The target is a thioredoxin-dependent peroxiredoxin from Bacillota.

Target sequence: MSLSEKLQSYREESLSKKNEEDKSIMLETAENLRKLEIEKNALKEGDKIPAFKLKNAIGETIKIYDVLSKGPIIINFYRGAWCPYCNLEIAAYQEVLPEIKKRGAHLVAISPELPDITMTLKEKHALEFEILSDTDNMVAKEFGLVFKLEDKLVALYKKMGIDLVVSQGNRNSELPIPATYVVDTNGIIKLSYLNSDYTKRLEPMDAINALD

Starting nanobody (VHH), numbered sequentially along the chain: DVQLVESGGGLVQAGGSLRLSCAASGFRLRIEWMYWGRQAPGKGREWVSGIGLADRFTAYASSVKGRFTISRDNAKNTLYLQMNNLKPEDTALYYCAKGKDYGPFFEHVDNFAYWGQGTQVTVSS

Predicted complex (target, then binder):
Amino acid sequence: MSLSEKLQSYREESLSKKNEEDKSIMLETAENLRKLEIEKNALKEGDKIPAFKLKNAIGETIKIYDVLSKGPIIINFYRGAWCPYCNLEIAAYQEVLPEIKKRGAHLVAISPELPDITMTLKEKHALEFEILSDTDNMVAKEFGLVFKLEDKLVALYKKMGIDLVVSQGNRNSELPIPATYVVDTNGIIKLSYLNSDYTKRLEPMDAINALD
Amino acid sequence: DVQLVESGGGLVQAGGSLRLSCAASGFRLRIEWMYWGRQAPGKGREWVSGIGLADRFTAYASSVKGRFTISRDNAKNTLYLQMNNLKPEDTALYYCAKGKDYGPFFEHVDNFAYWGQGTQVTVSS
């Protein structure tokens, strides 16, 4: 079963179990985000990624251009460990990590979550690639990926046990649109995928094929 | 194998307190979404509380919020539910549950992947 099929199946199951009020809030806020067209201003194919450094799950500083000096990178921006679609995507990348390594490439995943939460995600999926904490979405903002949640969605998330203040260490109520970038050793984006619908993700093999 | 063994139930008068325990084996409690559910006689299962993501996330059903506290001791691999100011309507079989591997932190029993046999809590008026 492809990642896209798993994501669609999960979405259908999840929506069928929500009460009408909660479903309405989720669908309305998703449509409002789509109308903002944030992806128009995001980094895209041909752009050069900014230099940046971020903490990994054990608190070590990872400089992205040091990683690029060793080979191309697939960069995956995700929302958080609380997100089932992100968990499915992260697990799918772990399954194909040998194919990434065969091509001399590296994989890094980036989210606004604090390092101890990224460590739990790394342990849960036995991840063998770097997972970086993007405090205050600083790097995601440079990529043009960040949006602010509507108050009613923040309230719904808290009702569901998702508290972005706790997970991110700030009160910004912001998330990145999930995105995948394939970047060559010169820092040039060869493929970009993002969709304001957070239930949609690039197939990992499509990212790998862009390395060729 | 995943195993969840609940204890600490019993008979208590309204207004009283109990602390439930759930001993987990076969997986690391710390890295999972963990829940308490309950089932009253003749009724369906009800989601009660949950905890996850390095203990940064907790949530409670509206009927128990402010009275119940979920916690865990990750070194002992044990989940807890502190229940205060108990009411007759809290009478139920209480069970702990491990969440689905890719499931969200949802306030619904359908997100339970594994659960124990439960421990009976009976609250007299």

Every structure and binding outcome here is a computed prediction, with no affinity measurement behind it.

## Candidate 1: Glu107

The CDR3 mutation p.Glu107Asp is predicted to be neutral, so the starting nanobody remains the parent sequence. Glu107 only grazes target Lys159, and the shorter aspartate has no steady partner. A salt bridge appears elsewhere, between binder Glu32 and target Lys124, without net benefit.

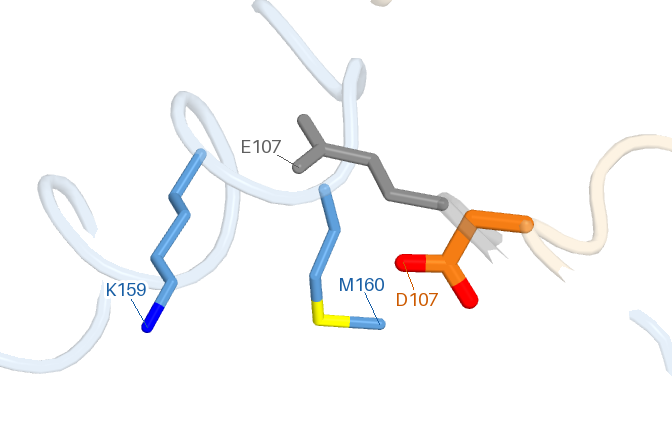
Binder p.Glu107Asp with target Lys159 and Met160, showing the old side chain in gray, the new one in orange and target residues in blue. Here and below, any dashes link polar atoms that lie close in one sampled model; some don't hold up in repeat predictions, and the text doesn't count them.

## Candidate 2: Pro104

With p.Pro104Ser in CDR3, predicted binding is essentially unchanged, and the mutation is set aside. Proline rests against target Pro84, whereas the small, polar serine merely brushes target Tyr10, Trp82 and Pro84. Binder Glu32 again pairs with target Lys124. The rigid proline ring seems dispensable.

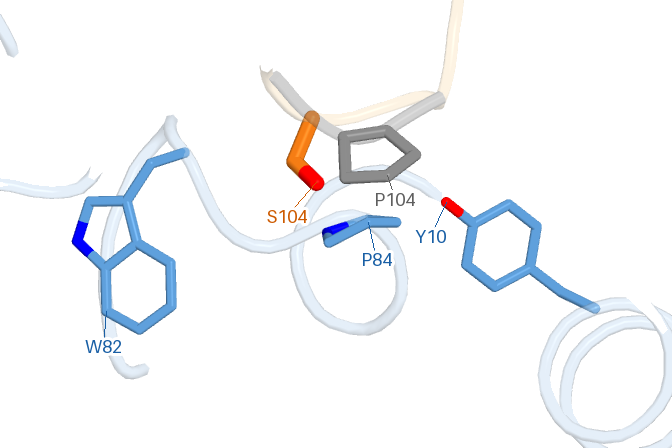
Binder p.Pro104Ser with target Tyr10, Trp82 and Pro84.

## Candidate 3: Trp33, Ala54 and Arg56

A candidate combining p.Trp33Tyr in CDR1 with p.Ala54Phe and p.Arg56Lys in CDR2 is predicted to bind worse and is dropped. In the parent sequence, Trp33 lightly touches target Trp82 and Lys124, and Ala54 lies against target Asp116. Arg56 forms a salt bridge with that aspartate while leaning on target Ile117 and Val166. The candidate cannot be placed reliably on the target. Phenylalanine may crowd the site, or lysine may mimic arginine poorly, but the effects cannot be separated.

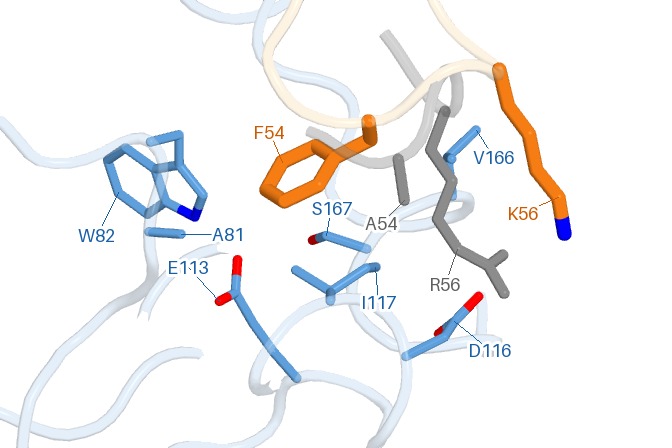
Binder p.Ala54Phe and p.Arg56Lys with target residues including Asp116, Ile117 and Val166.

## Candidate 4: Tyr102

The modelled interaction holds steady with p.Tyr102Phe in CDR3, and the parent sequence stays. Without its hydroxyl, the ring keeps target Asn87 as a neighbour and exchanges target Leu88 for His125. The hydroxyl apparently contributes little at this stage.

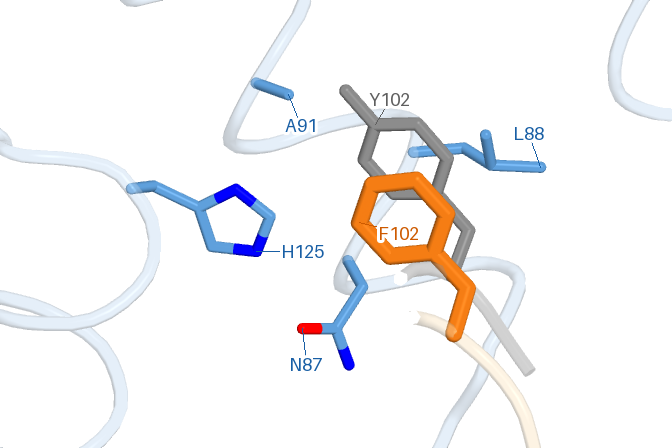
Binder p.Tyr102Phe with target Asn87, Leu88, Ala91 and His125.

## Candidate 5: Trp33

In CDR1, p.Trp33Val is predicted to be neutral and is not retained. Tryptophan makes only glancing contact with target Trp82 and Lys124, and valine makes none that persists. Despite its size, the indole probably adds little to this interface.

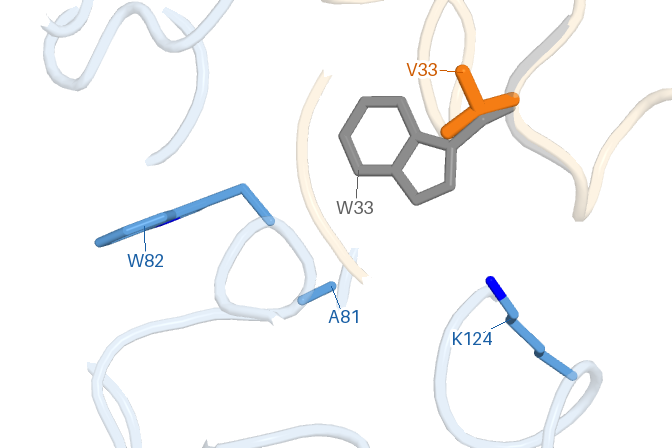
Binder p.Trp33Val with target Ala81, Trp82 and Lys124.

## Candidate 6: Tyr102

Enlarging the ring through p.Tyr102Trp leaves predicted binding about the same, so tyrosine stays. Tryptophan preserves the contacts with target Asn87 and Leu88 and also reaches His125. Together with the phenylalanine result, this suggests a site that accepts different aromatic rings without rewarding extra surface.

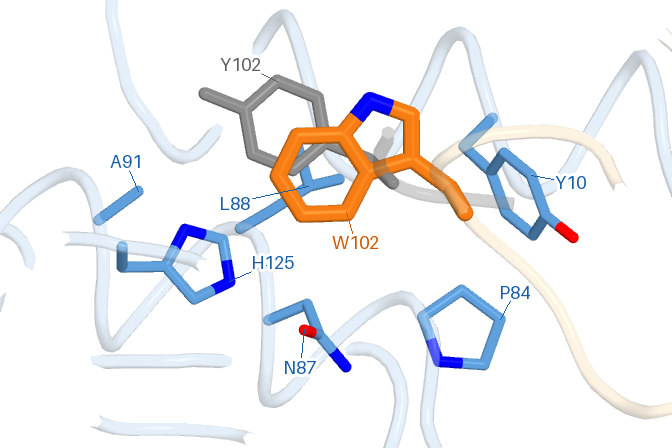
Binder p.Tyr102Trp with target residues including Asn87, Leu88 and His125.

## Candidate 7: Ile31

The CDR1 mutation p.Ile31Gly is predicted to be deleterious and is discarded. Isoleucine sits against target Glu123 and Lys124, whose charged tips are carried on hydrocarbon stems that can support nonpolar packing. The glycine candidate has no dependable bound arrangement, plausibly because it removes this packing and loosens the loop.

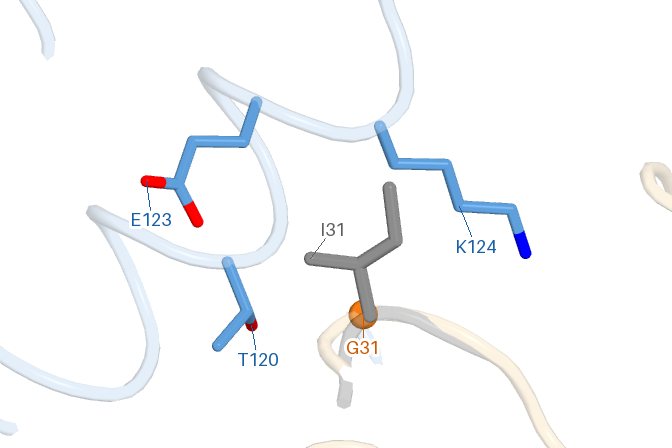
Binder p.Ile31Gly laid onto the parent's pose, with target Thr120, Glu123 and Lys124.

## Candidate 8: Ile31

With p.Ile31Glu, the modelled interaction gets weaker, and isoleucine is kept. Glutamate could in principle pair with target Lys124, but it would also lie near the like charge of target Glu123. No convincing complex emerges, so repulsion and lost nonpolar contact remain conjectures.

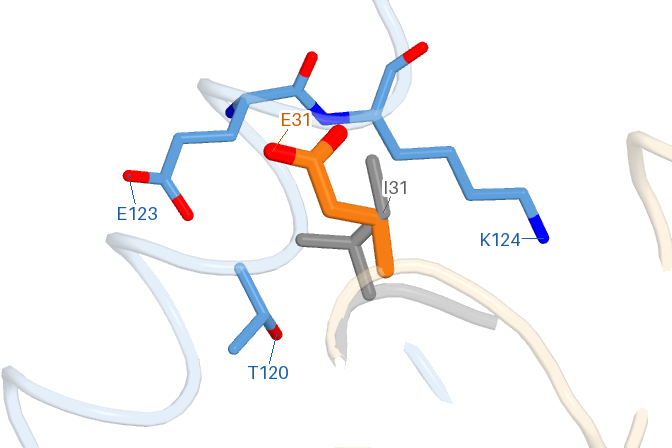
Binder p.Ile31Glu superimposed on the parent's pose, with target Thr120, Glu123 and Lys124.

## Candidate 9: Ile31

The candidate bearing the opposite charge, p.Ile31Lys, is also predicted to bind worse and is dropped. Its placement is uncertain, leaving no evidence of a salt bridge to target Glu123. The simplest reading of the glycine, glutamate and lysine results is that position 31 needs a nonpolar side chain, despite its charged neighbours.

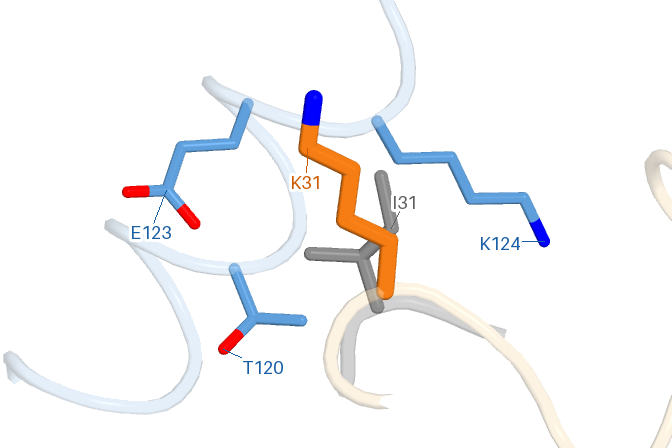
Binder p.Ile31Lys with target Thr120, Glu123 and Lys124.

## Candidate 10: Phe105

Adding a hydroxyl in CDR3 through p.Phe105Tyr is predicted to be neutral, and the parent sequence is unchanged. Either ring lies against target Met160 and Gly161. The hydroxyl finds no evident hydrogen-bond partner, which may explain why it adds nothing.

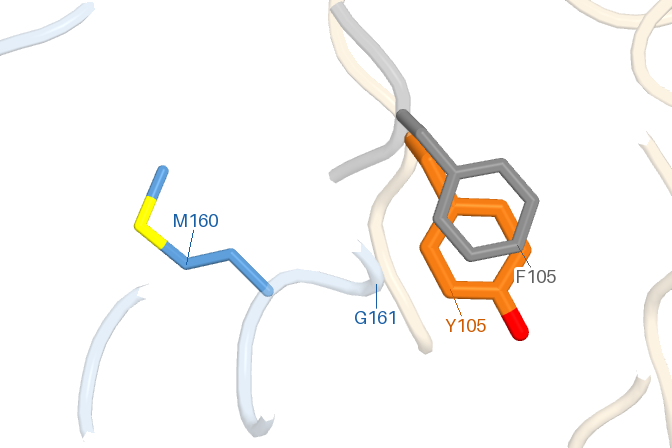
Binder p.Phe105Tyr with target Met160 and Gly161.

## Candidate 11: Pro104

The CDR3 mutation p.Pro104Phe is predicted to be beneficial and enters the parent sequence. Where proline meets target Pro84, phenylalanine settles against target Tyr10, while binder Tyr102 loses its contact with target Asn87. Because serine brings no gain here, the benefit probably comes from adding a large aromatic surface rather than simply removing proline.

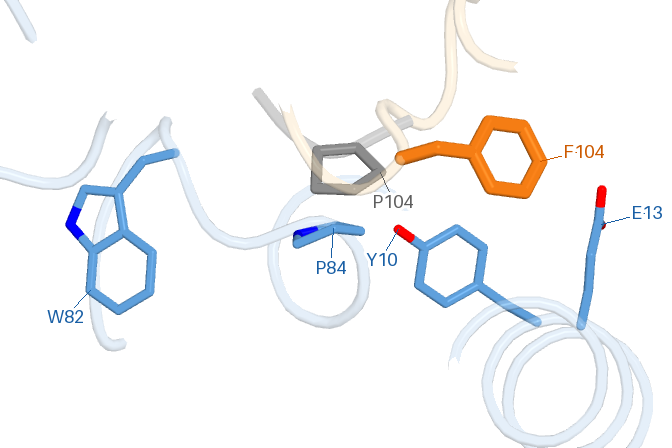
Binder p.Pro104Phe with target Tyr10, Glu13, Trp82 and Pro84.

## Candidate 12: Leu53, Arg56 and Phe104

Together, p.Leu53Glu and p.Arg56Tyr in CDR2 and p.Phe104Glu in CDR3 make the modelled interaction far weaker, and none is kept. In the parent sequence, Leu53 contacts target Trp82, Arg56 pairs with target Asp116, and Phe104 meets target Tyr10. The candidate lacks a reliable binding geometry. Putting carboxylates at hydrophobic contacts and removing a salt bridge could each be costly, but no single mutation can be blamed.

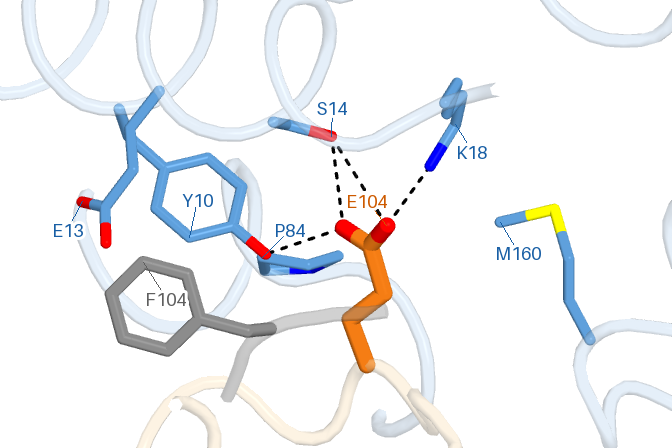
Binder p.Phe104Glu with target residues including Tyr10, Glu13 and Pro84.

## Candidate 13: Arg56, Gly103 and Phe106

Combining p.Arg56Lys in CDR2 with p.Gly103Ala and p.Phe106Asn in CDR3 is predicted to be deleterious, so the parent sequence stands. Before mutation, Arg56 bridges to target Asp116, Gly103 skims target Tyr10, and Phe106 covers target Gly161. Afterwards the complex is too uncertain to interpret. Lysine at 56 is shared with candidate 3, although a stiffer CDR3 or the missing aromatic ring could equally be responsible.

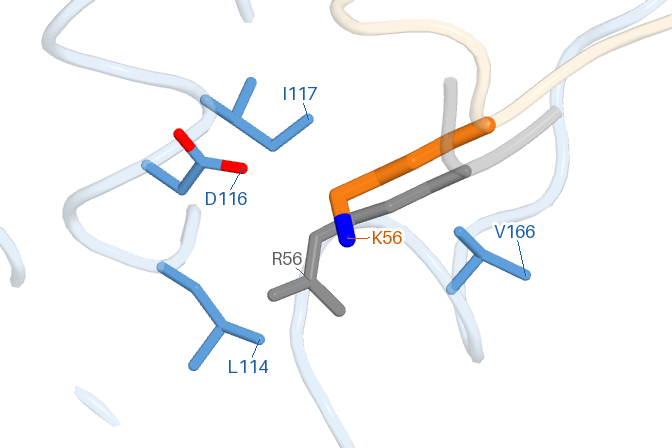
Binder p.Arg56Lys with target Leu114, Asp116, Ile117 and Val166.

## Candidate 14: Ile31, Glu107 and Ala113

A candidate carrying p.Ile31Val in CDR1 with p.Glu107Gln and p.Ala113Asp in CDR3 is predicted to bind better and becomes the parent sequence. Valine, still branched and nonpolar, stays against target Lys124 but gives up Glu123. Gln107, like the glutamate before it, only grazes target Lys159 and Met160, and binder position 113 has no lasting contact either way. Binder Ala54 gains contact with target Ile117. These small shifts do not clearly explain the gain or single out one mutation.

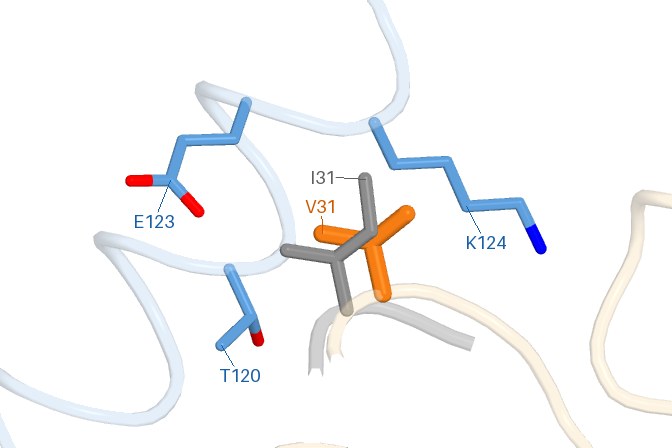
Binder p.Ile31Val with target Thr120, Glu123 and Lys124.

## Candidate 15: Thr58

With p.Thr58Ile in CDR2, the modelled interaction gets much stronger, and the mutation is carried forward. Threonine scarcely reaches target Gly161, whereas Ile58 forms a backbone-to-backbone hydrogen bond with it. Binder Phe57 also gains contact with target Ile117, and binder Asp101 gains a salt bridge to target Lys124. Since the new hydrogen bond uses only main-chain atoms, isoleucine probably acts indirectly, perhaps by favoring a loop conformation that seats the nanobody more closely.

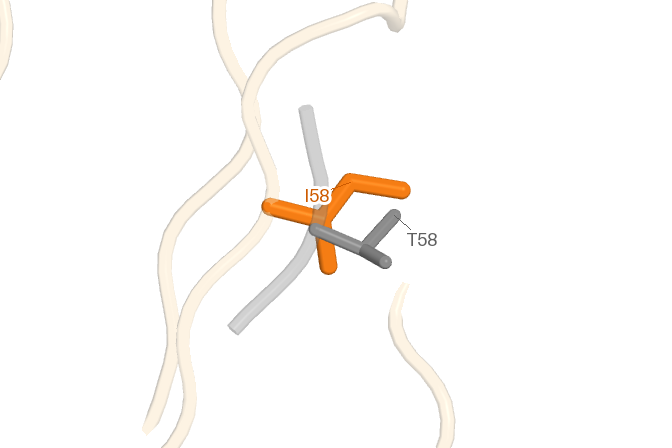
Binder p.Thr58Ile, with no target residue near enough to be drawn.

## Candidate 16: Val31, Asp101 and Tyr102

With p.Val31Asp in CDR1 and p.Asp101Gln and p.Tyr102Asp in CDR3, the nanobody is predicted to bind far worse, and all three are discarded. In the parent sequence, Val31 now touches both target Glu123 and Lys124, and its backbone hydrogen-bonds to the lysine. Asp101 forms a salt bridge with the same lysine, while Tyr102 nestles among target Tyr10, Pro84 and Leu88. No trustworthy complex is obtained for the candidate. The result agrees with the earlier charged substitutions at 31, but losing the salt bridge or the ring may matter as much.

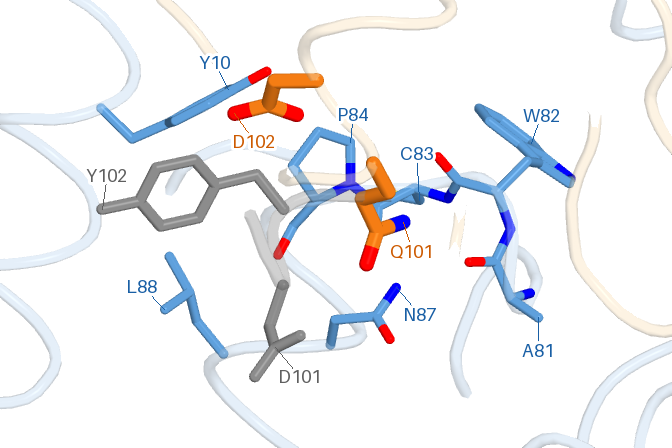
Binder p.Asp101Gln and p.Tyr102Asp laid onto the parent's pose, with target residues including Tyr10, Pro84 and Leu88.

## Candidate 17: Arg56

The CDR2 mutation p.Arg56Trp is predicted to be strongly deleterious and is not adopted. Arginine lies along target Asp116, Ile117 and Val166, forming a salt bridge with Asp116 and a hydrogen bond to the backbone of Val166. With tryptophan, the nanobody cannot be positioned with confidence. This single mutation isolates position 56 and suggests that a rigid, neutral ring cannot replace arginine's combination of reach, charge and hydrogen-bond donors.

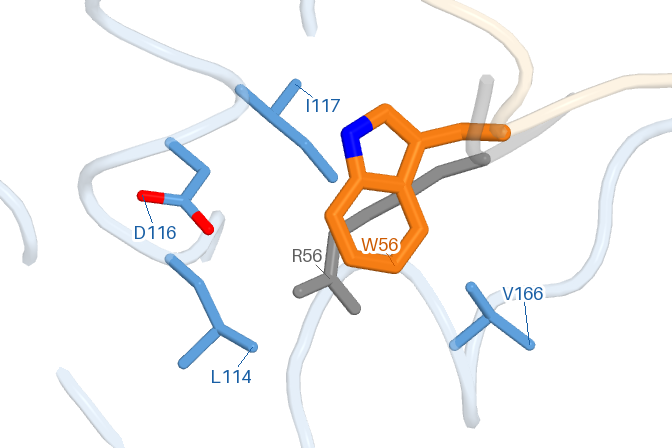
Binder p.Arg56Trp with target Leu114, Asp116, Ile117 and Val166.

## The resulting nanobody

Candidate 15 is the best overall and is predicted to bind far better than the starting nanobody, with a confidently modelled interface. It carries p.Ile31Val, p.Thr58Ile, p.Pro104Phe, p.Glu107Gln and p.Ala113Asp.

Final sequence: DVQLVESGGGLVQAGGSLRLSCAASGFRLRVEWMYWGRQAPGKGREWVSGIGLADRFIAYASSVKGRFTISRDNAKNTLYLQMNNLKPEDTALYYCAKGKDYGFFFQHVDNFDYWGQGTQVTVSS

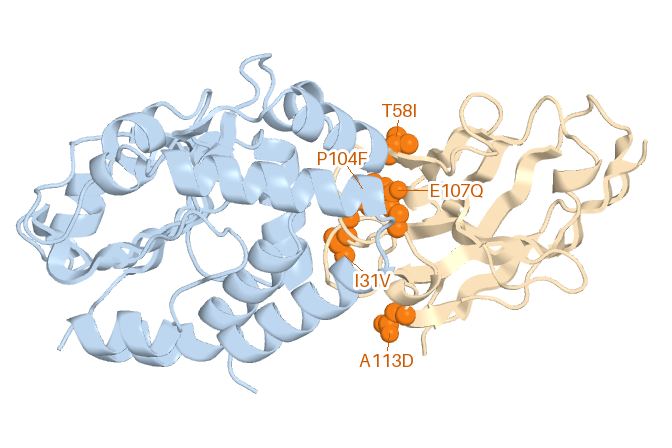
The whole final complex, with the target in pale blue, the binder in pale orange and side chains that differ from the start as orange spheres.

## What this target wants from a binder

In CDR1, the predictions favor a branched nonpolar residue, valine or isoleucine, at position 31 against target Glu123 and Lys124. Its neighbours supply the complementary charges: binder Arg28 and Arg30 pair with target Glu123, while binder Glu32, joined by Asp101 from CDR3, pairs with target Lys124. None of these charged binder residues is tested alone.

In CDR2, they favor arginine at 56 facing target Asp116, and isoleucine at 58, whose backbone bonds to target Gly161. Binder Leu53, Ala54 and Phe57 add nonpolar packing nearby.

In CDR3, they favor aromatic surface, particularly phenylalanine at 104. The loop's contacts shift as the design changes. In the final model, Phe104 lies against target Gly161 and shares a backbone hydrogen bond with target Trp82, while Tyr102 and Phe106 cover target Tyr10. Binder Phe105 sits among target Met26, Trp82, Pro84, Tyr157 and Ile162. Binder Trp33 and Gln107 now engage target Trp82 and Met160 respectively, so the early tolerance at 33, 102, 105 and 107 may no longer hold.

The predictions disfavor glycine or a charged residue at binder position 31 and tryptophan at 56. Less certainly, since the evidence comes from combined mutations, they also argue against other replacements of Arg56, removing the charge of Asp101, and putting acidic or small polar side chains in place of Leu53 or the CDR3 rings at 102, 104 and 106.